User: The target is an acyl carrier protein from Streptomyces, possibly just one domain of it. Such proteins carry growing acyl chains between enzymes.
Target sequence: MDADDALEYIRTTLADLLAEVLHMDAGQLDHHLRLDHYGMDSLMAAQVLVTVHQRYGIDIPPMELLCSNGTIDDLARILYVRLGLAGQSSSAAPAGVPAQASEEKEPETASARPVA
The binder is an antibody Fv, a VH paired with a VL, with residues numbered straight along each chain.
Starting binder sequences: VH: DVQLQESGPSLVKPSQTLSLTCSVTGDSITREYWSWIRKFPGNRLEYMGYVSNSGGADYNPSLKSRISITRDTSKNQYYLDLNSVTTEDTATYYCANISLDYWGQGTLVTVSA VL: DIVLTQSPATLSVTPGNSVSLSCRASQSISDVLHWYQQKSHESPRLLIKYASLLESGIPSRFRGRGRGTRFRLSINSVETEDFGMYFCQQSYSLPLTFGGGTKLEIK

Modelled complex:
Amino acid sequence: MDADDALEYIRTTLADLLAEVLHMDAGQLDHHLRLDHYGMDSLMAAQVLVTVHQRYGIDIPPMELLCSNGTIDDLARILYVRLGLAGQSSSAAPAGVPAQASEEKEPETASARPVA
Amino acid sequence: DVQLQESGPSLVKPSQTLSLTCSVTGDSITREYWSWIRKFPGNRLEYMGYVSNSGGADYNPSLKSRISITRDTSKNQYYLDLNSVTTEDTATYYCANISLDYWGQGTLVTVSA
Amino acid sequence: DIVLTQSPATLSVTPGNSVSLSCRASQSISDVLHWYQQKSHESPRLLIKYASLLESGIPSRFRGRGRGTRFRLSINSVETEDFGMYFCQQSYSLPLTFGGGTKLEIK
């Protein structure tokens, strides 16, 4: 699964959750529009963040969300990274071996060999 | 395609107000929050603040007594006013959205007597 | 304010070699650290969000990692178009802050 597919899955899942909290149809939500545009207040935001914690085990402090774009897209990107999915997709890691994920190596010396 | 373009004076005298406009094309400014950032000589970047989709603003505390960020939704523009400038306010000024994915080209403003 | 300290200030490299740039935060910022490239006379260009998420259209030779206070940007097999300034930026709390930059230059 490539990064775009995983992000889209998370965006869709979040849109469904938010549609329930906002009493809207998920198709009405623009993923690039700030959620406070739809009338989301601090109680609704807290409910969403509690549900995210319950479903994914991920905490997103309200202050962090304020300092972001405050959109479904940005929330999905935060979750994508915190679930450990970033850098795992085979679409971004040609790395010659149909191969495997790691932290960080010292700079490679003039090598054409793929990095896992 | 969203495009941002800064405009305003390139030279401002000390103690005056620096006033810049960001013109946004390709989308409505009511859909996002919008920022001003400046880059000093020597490559130091400073976030100045933002205006929200409701017209409220929040500012870097270092500038709070001197800065105002406002908007005009009918013109699809937002503005920076920086009062009581000194030569230390000489910088390239950028407009950008809140996530800092879209930037204007920047405009150099020199504060000189 | 959260201070971001980048090192080295200048990094000289021969094209084809790999490099790693460092950004350290004065307090934990989780993974809310983003990387930008700025070439002469251009606006900053977003490369990586949330420490490790590569932006669309950015070559896969760019990779980011880190969490907490220590972050790195790696460029595998540097190409001539990669020379310029690199900045880290945090959006963990207001005010948003930038690192002092690393200049990547040809050796």
């Amino acid at each position: 699964m490539d990064a775009d597919d995983a992000l889209e899955y998370i965006r869709t899942t979040l849109a469904d959750l938010l549609a329930e909290v906002l009493h809207m149809d998920a198709g009405q939500l623009d993923h690039h529009l700030r959620l406070d545009h739809y009338g989301m207040d601090s109680l609704m935001a807290a409910q969403v963040l509690v549900t995210v914690h319950q479903r994914y085990g991920i905490d997103i402090p309200p202050m962090e969300l304020l300092c972001s774009n405050g959109t479904i897209d940005d929330l999905a990107r935060i979750l994508y990274v915190r679930l450990g999915l970033a850098g795992q997709s085979s679409s971004a890691a040609p790395a010659g071996v149909p191969a495997q994920a790691s932290e960080e190596k010292e700079p490679e010396t003039a090598s054409a060999r793929p990095v896992a | 395609d969203v495009q941002l373009q800064e405009s305003g004076p390139s030279l401002v005298k000390p103690s005056q107000t620096l006033s810049l406009t960001c013109s946004v094309t390709g989308d409505s400014i009511t859909r996002e929050y919008w920022s001003w950032i400046r880059k000093f000589p020597g490559n130091r970047l400073e976030y100045m603040g933002y205006v929200s989709n409701s017209g409220g603003a929040d500012y870097n505390p270092s500038l709070k007594s001197r800065i105002s960020i406002t908007r005009d939704t009918s013109k699809n523009q937002y503005y920076l006013d920086l009062n009581s400038v000194t030569t230390e306010d000489t910088a390239t000024y950028y407009c950008a959205n809140i996530s800092l994915d879209y930037w204007g080209q920047g405009t150099l403003v020199t504060v000189s007597a | 304010d959260i201070v971001l300290t980048q090192s080295p200030a200048t990094l000289s490299v021969t094209p084809g070699n790999s490099v790693s740039l460092s950004c350290r935060a004065s307090q934990s910022i989780s993974d809310v650290l983003h990387w930008y490239q700025q070439k002469s006379h251009e606006s900053p260009r977003l490369l990586i969000k949330y420490a490790s998420l590569l932006e669309s259209g950015i070559p896969s030779r760019f990779r980011g990692r880190g969490r907490g206070t220590r972050f790195r940007l790696s460029i595998n097999s540097v190409e001539t178009e990669d020379f310029g300034m690199y900045f880290c930026q945090q959006s963990y709390s207001l005010p948003l802050t930038f690192g002092g930059g690393t200049k990547l230059e040809i050796k």
Where does it sit on the target?

Model: On a helical surface with loops beside it. The target offers oily patches (L33, L66, C67, I78, V81) among charged residues (D36, E64, D74, R77, R82). The structures here are modelled, and the effects on binding are predictions scored from those models, not measurements.

In the starting model, VH covers the loop side: R31 pairs with D30, Y33 packs on R34 and hydrogen-bonds to D36, and S99 hydrogen-bonds to N69. VL covers the helices: D31 pairs with R82, K49 with D74 and E55 with R77, while Y50, L53 and L94 supply packing.

User: Take three VL edits together: Y to W at position 50, Y to L at position 92 and S to I at position 93. What do they do to the strength of the complex?

Model: Y50, in CDR-L2, packs on the target's D74, I78 and V81 and hydrogen-bonds to D74. Y92 and S93, in CDR-L3, make only slight contact, near M63, E64 and C67. The variant is predicted to weaken the complex greatly, so the starting design remains the best so far. The model finds no reliable placement for the new side chains. Tryptophan keeps the aromatic bulk but lacks tyrosine's hydroxyl, which may matter beside D74; the three edits can't be separated.

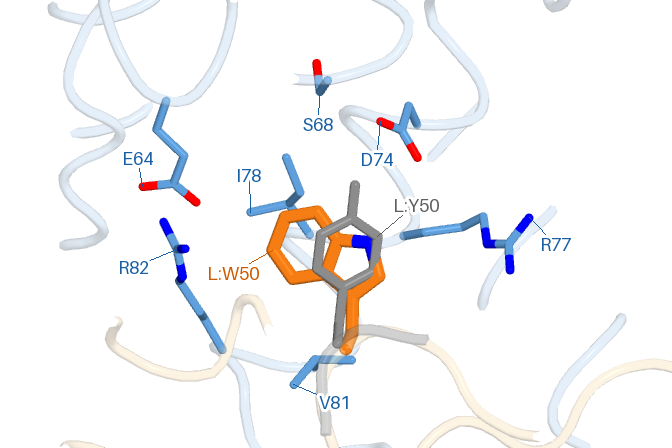
VL Y50W near the target's D74, R77, I78 and V81, with the old side chain gray, the new one orange and the target's residues blue. These views use one predicted model apiece and draw its polar contacts as dashes; some don't hold up in repeat predictions, and the text doesn't count them.

User: Now VL D to N at position 31, L to S at position 53 and E to M at position 55. How do they change binding?

Model: D31, in CDR-L1, forms a salt bridge with the target's R82 and packs on V81. In CDR-L2, L53 packs on R77 and Y80, and E55 forms a salt bridge with R77. Together the edits are expected to erode binding badly, and the starting design stays in place. No trustworthy pose emerges. The likely reason is that two negative charges facing arginines disappear along with a greasy contact, though the share of each is unknown.

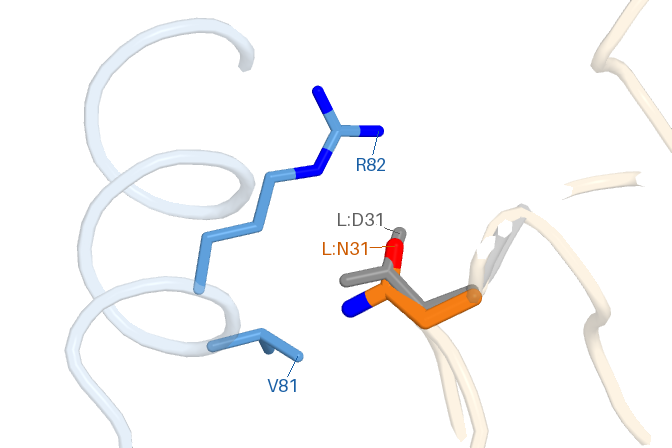
VL D31N laid onto the earlier pose, near the target's V81 and R82.

User: In VH, S to D at position 99. Is this variant predicted to bind more tightly than the best design so far?

Model: S99, in CDR-H3, packs on the target's N69 and hydrogen-bonds to it. No; the predicted binding is much weaker, and the starting design is kept. The aspartate's contacts can't be read with confidence. It is larger than serine and adds a negative charge to a spot where a small neutral group sat, which is probably the problem.

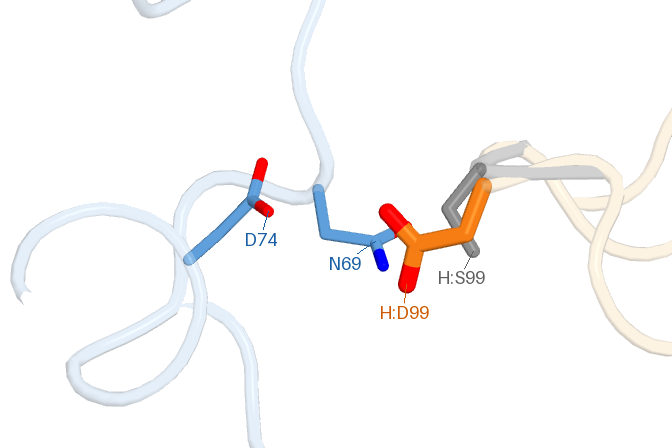
VH S99D laid onto the earlier pose, near the target's N69 and D74.

User: And VH I to F at position 98: what does it do to the strength of the complex?

Model: I98, also in CDR-H3, only grazes the target's R34 and S68. The edit is predicted to weaken the complex, plainly but less drastically than the edits above, and the starting design still leads. The phenylalanine has no dependable placement. Its larger, flat ring may simply not fit where isoleucine did.

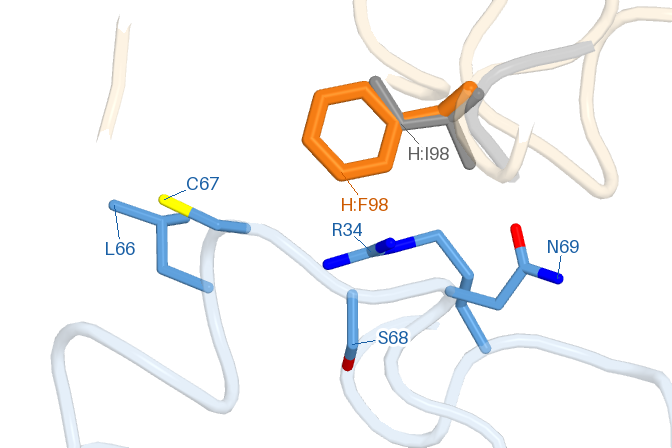
VH I98F laid onto the earlier pose, near the target's R34, L66, C67, S68 and N69.

User: VH Y to S at position 33. How does that change binding?

Model: Y33, in CDR-H1, packs on the target's R34 and hydrogen-bonds to D36. Computed binding erodes severely, so the starting design is retained. The model can't place the variant's interface reliably. Serine is polar but has no ring to cover R34 and is probably too short to replace the contact with D36.

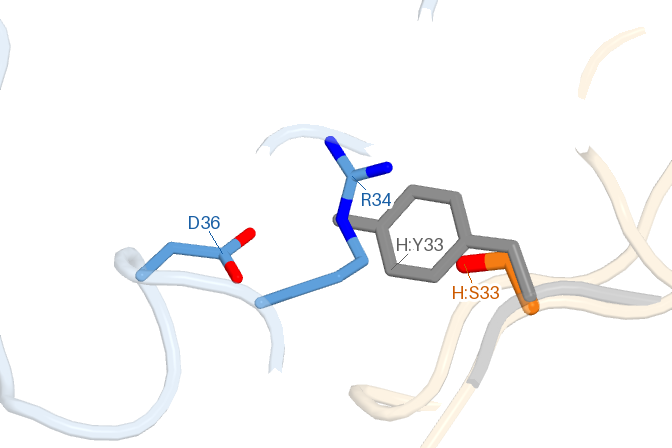
VH Y33S laid onto the earlier pose, near the target's R34 and D36.

User: Three VH edits together: E to F at position 32, N to T at position 53 and I to L at position 98. Do the predictions have this variant binding more tightly than the best design so far?

Model: All three old residues touch the target lightly: E32 near N69, N53 near D36 and H37, I98 near R34 and S68. Yes, tighter binding is predicted, by a plain margin, and this variant becomes the best design so far.

F32 now packs on N69 and L98 on C67, while T53 still makes only slight contact. The whole pose shifts: VH N97 gains a hydrogen bond to N69, and S99 gives up its own to pack on S68. VL K49 and Y50 lose their polar contacts with D74. Added oily contact around C67 and N69 plausibly outweighs those losses, but no single edit can claim the credit.

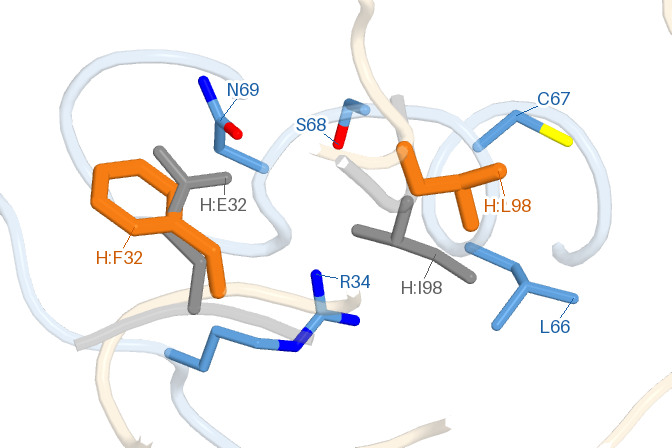
VH I98L and E32F near the target's R34, L66, C67, S68 and N69.

User: On that design, VL Y to R at position 92. What does it do to the strength of the complex?

Model: Y92 barely reaches the target's M63. The edit is predicted to strengthen the complex, again plainly, and it is carried forward. R92 packs on E64 and forms a salt bridge with it. That opposite-charge pairing likely explains the gain, even though R92 also sits near the positive R82 and VL D31 no longer packs on R82.

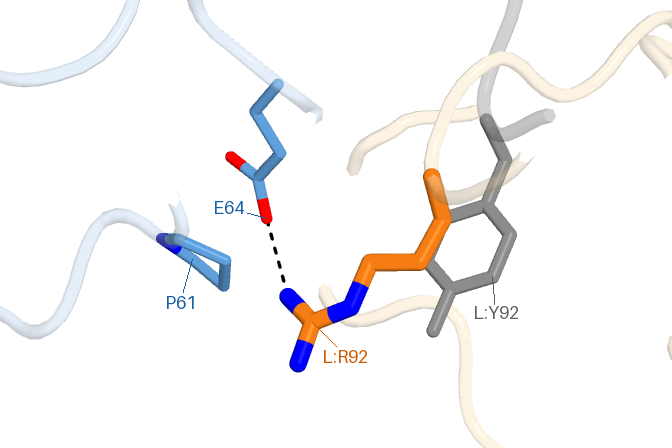
VL Y92R near the target's P61 and E64.

User: VL S to K at position 91. How does it change binding?

Model: S91, in CDR-L3, lightly touches the target's E64 and C67. The expected effect is a large loss of binding, so the design with R92 remains the best so far. This time the pose is readable: K91 packs on C67, D31 regains packing on R82, and the binder shifts. Those contacts alone don't explain the loss. Perhaps a long charged chain is a poor neighbour for C67.

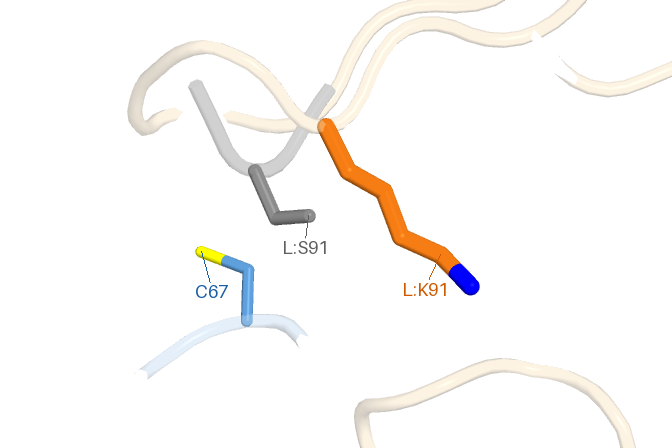
VL S91K near the target's C67.

User: Three VL edits: Y to M at position 50, L to E at position 53 and R to F at position 92. Is tighter binding than the best design so far predicted here?

Model: Y50 now packs on the target's I78 and V81, L53 on R77, Y80 and V81, and R92 holds its salt bridge with E64. No; much weaker binding is predicted, and the best design is unchanged. The new contacts are unclear. Phenylalanine can't pair with E64, and glutamate puts a charge where leucine packed, so either could contribute.

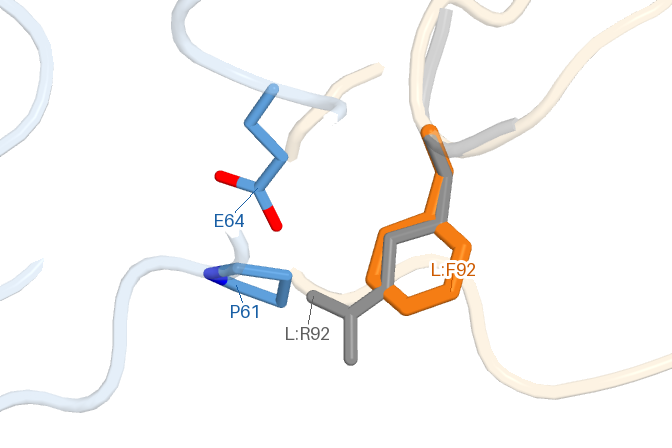
VL R92F laid onto the earlier pose, near the target's P61 and E64.

User: VL S to L at position 91, alone. What does it do to the strength of the complex?

Model: S91 still has only its light touch on the target's E64 and C67. The model predicts a much weaker complex, and the best design stands. It offers no dependable pose for the leucine. Since uncharged leucine and charged lysine both fare badly here, added size is the likelier common fault.

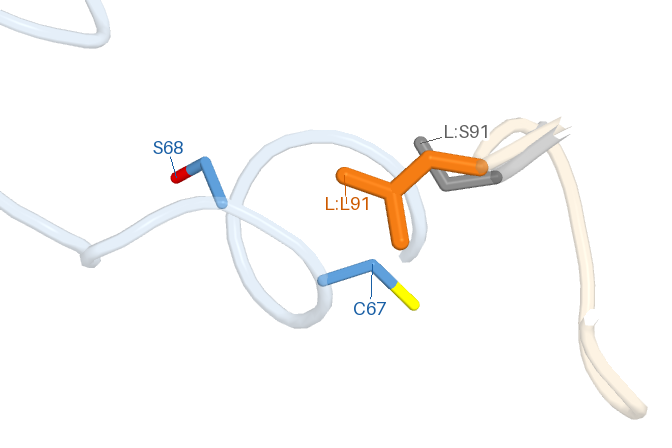
VL S91L laid onto the earlier pose, near the target's C67 and S68.

User: VH R to M at position 31 and Y to S at position 33, with VL L to T at position 96. How do they change binding?

Model: R31 now hydrogen-bonds to the backbone of the target's H32 and packs on L33. Y33 packs on R34 and L66 and keeps its hydrogen bond to D36, while L96 just brushes C67. Binding is predicted to erode heavily, and nothing is carried forward. The interface can't be modelled with confidence. Losing the tyrosine probably hurts, as the same edit did alone in the starting design; the other two remain unresolved.

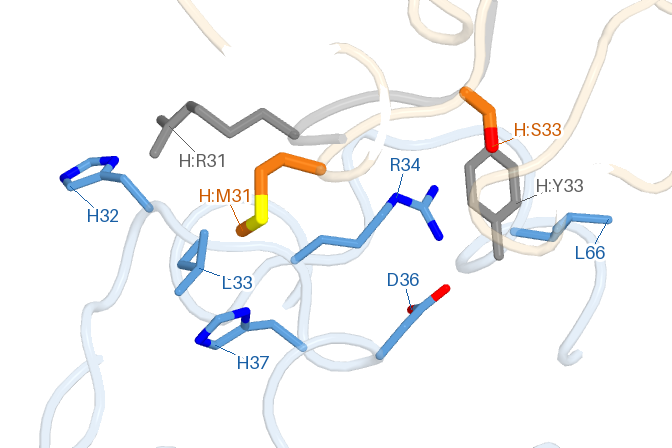
VH Y33S and R31M laid onto the earlier pose, near the target's H32, L33, R34, D36, H37 and L66.

User: VH Y to H at position 50, with VL D to N at position 31 and S to G at position 91. Is this variant predicted to bind more tightly than the best design so far?

Model: VH Y50, in CDR-H2, barely meets the target's L66; D31 packs on V81 and holds its salt bridge with R82; S91 lightly touches E64 and C67. The predicted answer is no, by a large margin, and the best design is kept. The variant's contacts are uncertain. Asparagine is close to aspartate in size but carries no charge to pair with R82, a plausible part of the loss.

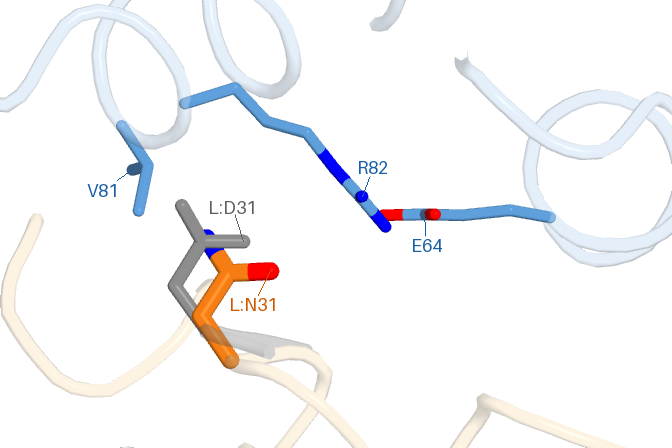
VL D31N near the target's E64, V81 and R82.

User: VH L to M at position 98, with VL D to Y at position 31 and S to G at position 91. What do they do to the strength of the complex?

Model: L98 packs on the target's C67, D31 pairs with R82, and S91 makes its usual slight contact. A large weakening is predicted, leaving the best design as it was. No clear pose supports the new residues. Tyrosine brings bulk but no negative charge for R82, which may contribute; methionine's own effect can't be judged from this set.

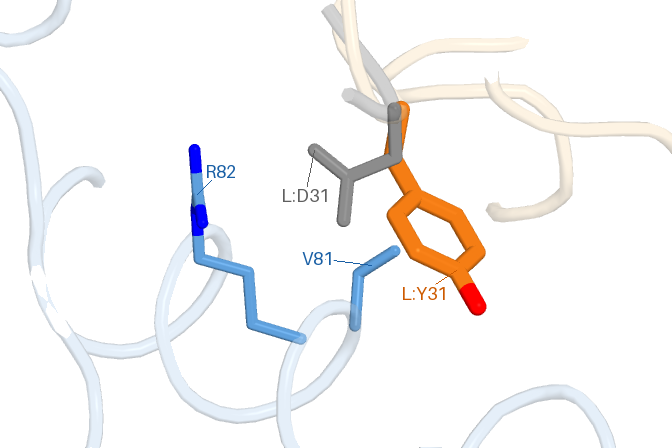
VL D31Y near the target's V81 and R82.

User: VH Y to Q at position 33, with VL L to D at position 53 and S to H at position 91. How do they change binding?

Model: Y33 covers the target's R34 and L66 and bonds to D36; L53 packs on R77, Y80 and V81; S91 grazes E64 and C67. Computed binding falls sharply, and the best design holds. The new arrangement can't be trusted. Two packing residues become polar ones at once, which likely strips away oily contact.

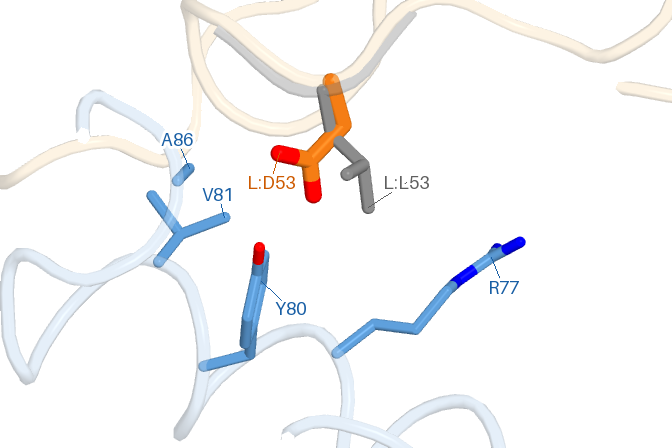
VL L53D laid onto the earlier pose, near the target's R77, Y80, V81 and A86.

User: VL V to H at position 32, alone. Is tighter binding predicted than for the best design so far?

Model: V32, in CDR-L1, packs on the target's E64. No; binding is predicted to be far weaker, so valine stays. The histidine has no reliable placement. It is larger and more polar than valine, and may not fit the same space.

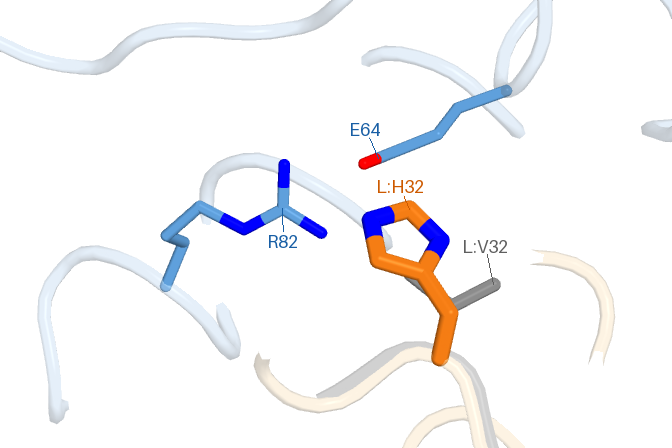
VL V32H laid onto the earlier pose, near the target's E64 and R82.

User: Three edits in CDR-L3 of VL: S to E at position 91, S to R at position 93 and L to Y at position 94. What do they do to the strength of the complex?

Model: S91 lies lightly against the target's E64 and C67, S93 barely meets M63, and L94 packs on M63 and C67. The complex is expected to weaken greatly, and the best design is retained. How the new side chains would sit is unclear. A glutamate near E64 invites repulsion, one possible factor among three.

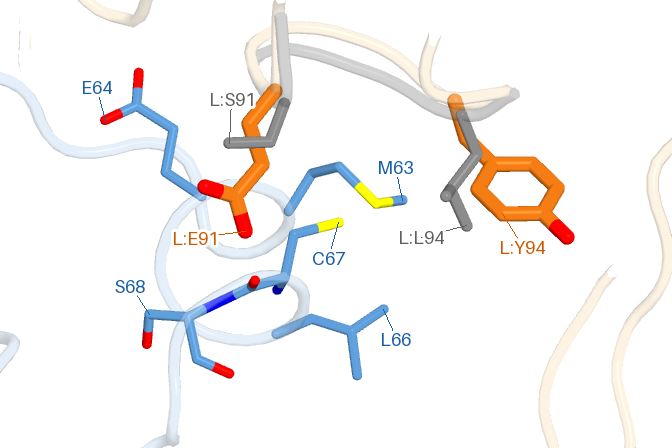
VL L94Y and S91E laid onto the earlier pose, near the target's M63, E64, L66, C67 and S68.

User: VH N to S at position 97, with VL E to K at position 55 and L to W at position 94. How do they change binding?

Model: N97 hydrogen-bonds to the target's N69, E55 now only skims R77, and L94 packs on M63 and C67. Binding is predicted to erode badly, and this variant is set aside. Its interface isn't resolved with confidence. Lysine would place a positive charge near R77, and tryptophan is much bulkier than leucine; either may contribute.

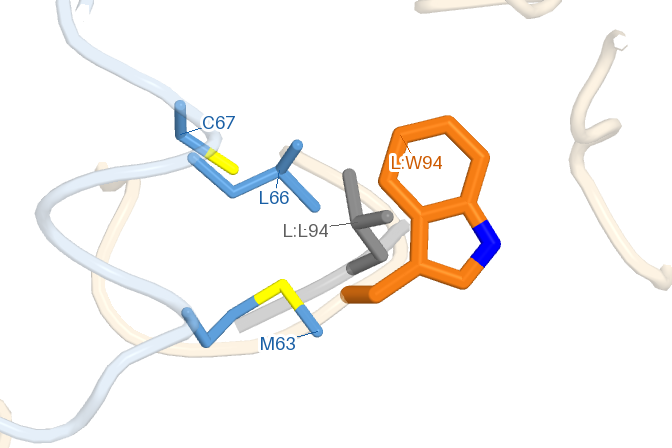
VL L94W laid onto the earlier pose, near the target's M63, L66 and C67.

User: Which design ends up best?

Model: The starting design plus F32, T53 and L98 in VH and R92 in VL. Its predicted binding is far tighter than the start's.
Final binder sequences: VH: DVQLQESGPSLVKPSQTLSLTCSVTGDSITRFYWSWIRKFPGNRLEYMGYVSTSGGADYNPSLKSRISITRDTSKNQYYLDLNSVTTEDTATYYCANLSLDYWGQGTLVTVSA VL: DIVLTQSPATLSVTPGNSVSLSCRASQSISDVLHWYQQKSHESPRLLIKYASLLESGIPSRFRGRGRGTRFRLSINSVETEDFGMYFCQQSRSLPLTFGGGTKLEIK

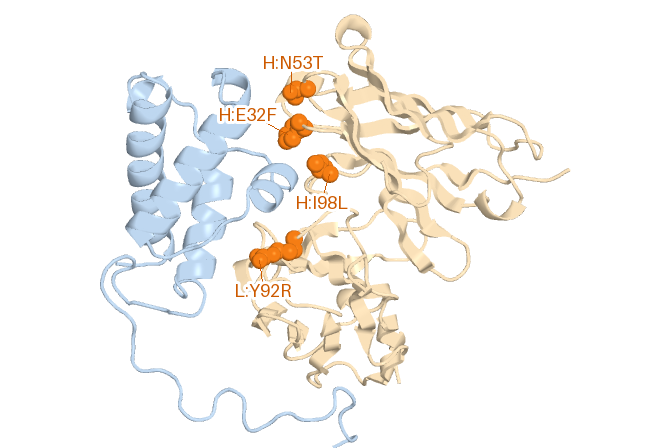
The whole final complex, with the target pale blue, the binder pale orange and the side chains that differ from the start shown as orange spheres.

User: So what does this target want from a binder?

Model: The predictions favor an aromatic, hydrogen-bonding residue at VH 33, where tyrosine covers the target's R34 and L66 and reaches D36; serine alone there is predicted to be costly. At VH 98, leucine on C67 belongs to a favored set, phenylalanine fares worse alone, and methionine is untested by itself. VH 99 favors small, neutral serine over aspartate. F32 came with the same favored set as L98, so its own value is unproven.

In VL, the clearest lesson is arginine at position 92, which meets E64 with opposite charge. Small, oily valine suits position 32 better than histidine. Position 91 favors serine: lysine and leucine each fare badly alone, so avoid bulk there. An acid at 31 facing R82, and leucines at 53 and 94 for packing, look worth keeping, but their replacements were only tried in combination, so that advice is more tentative.

Broadly, the models favor matching the target's charges with opposite ones, keeping oily contacts around C67 and V81, and avoiding extra bulk where the binder already sits close. Whether any of these designs truly binds remains unknown.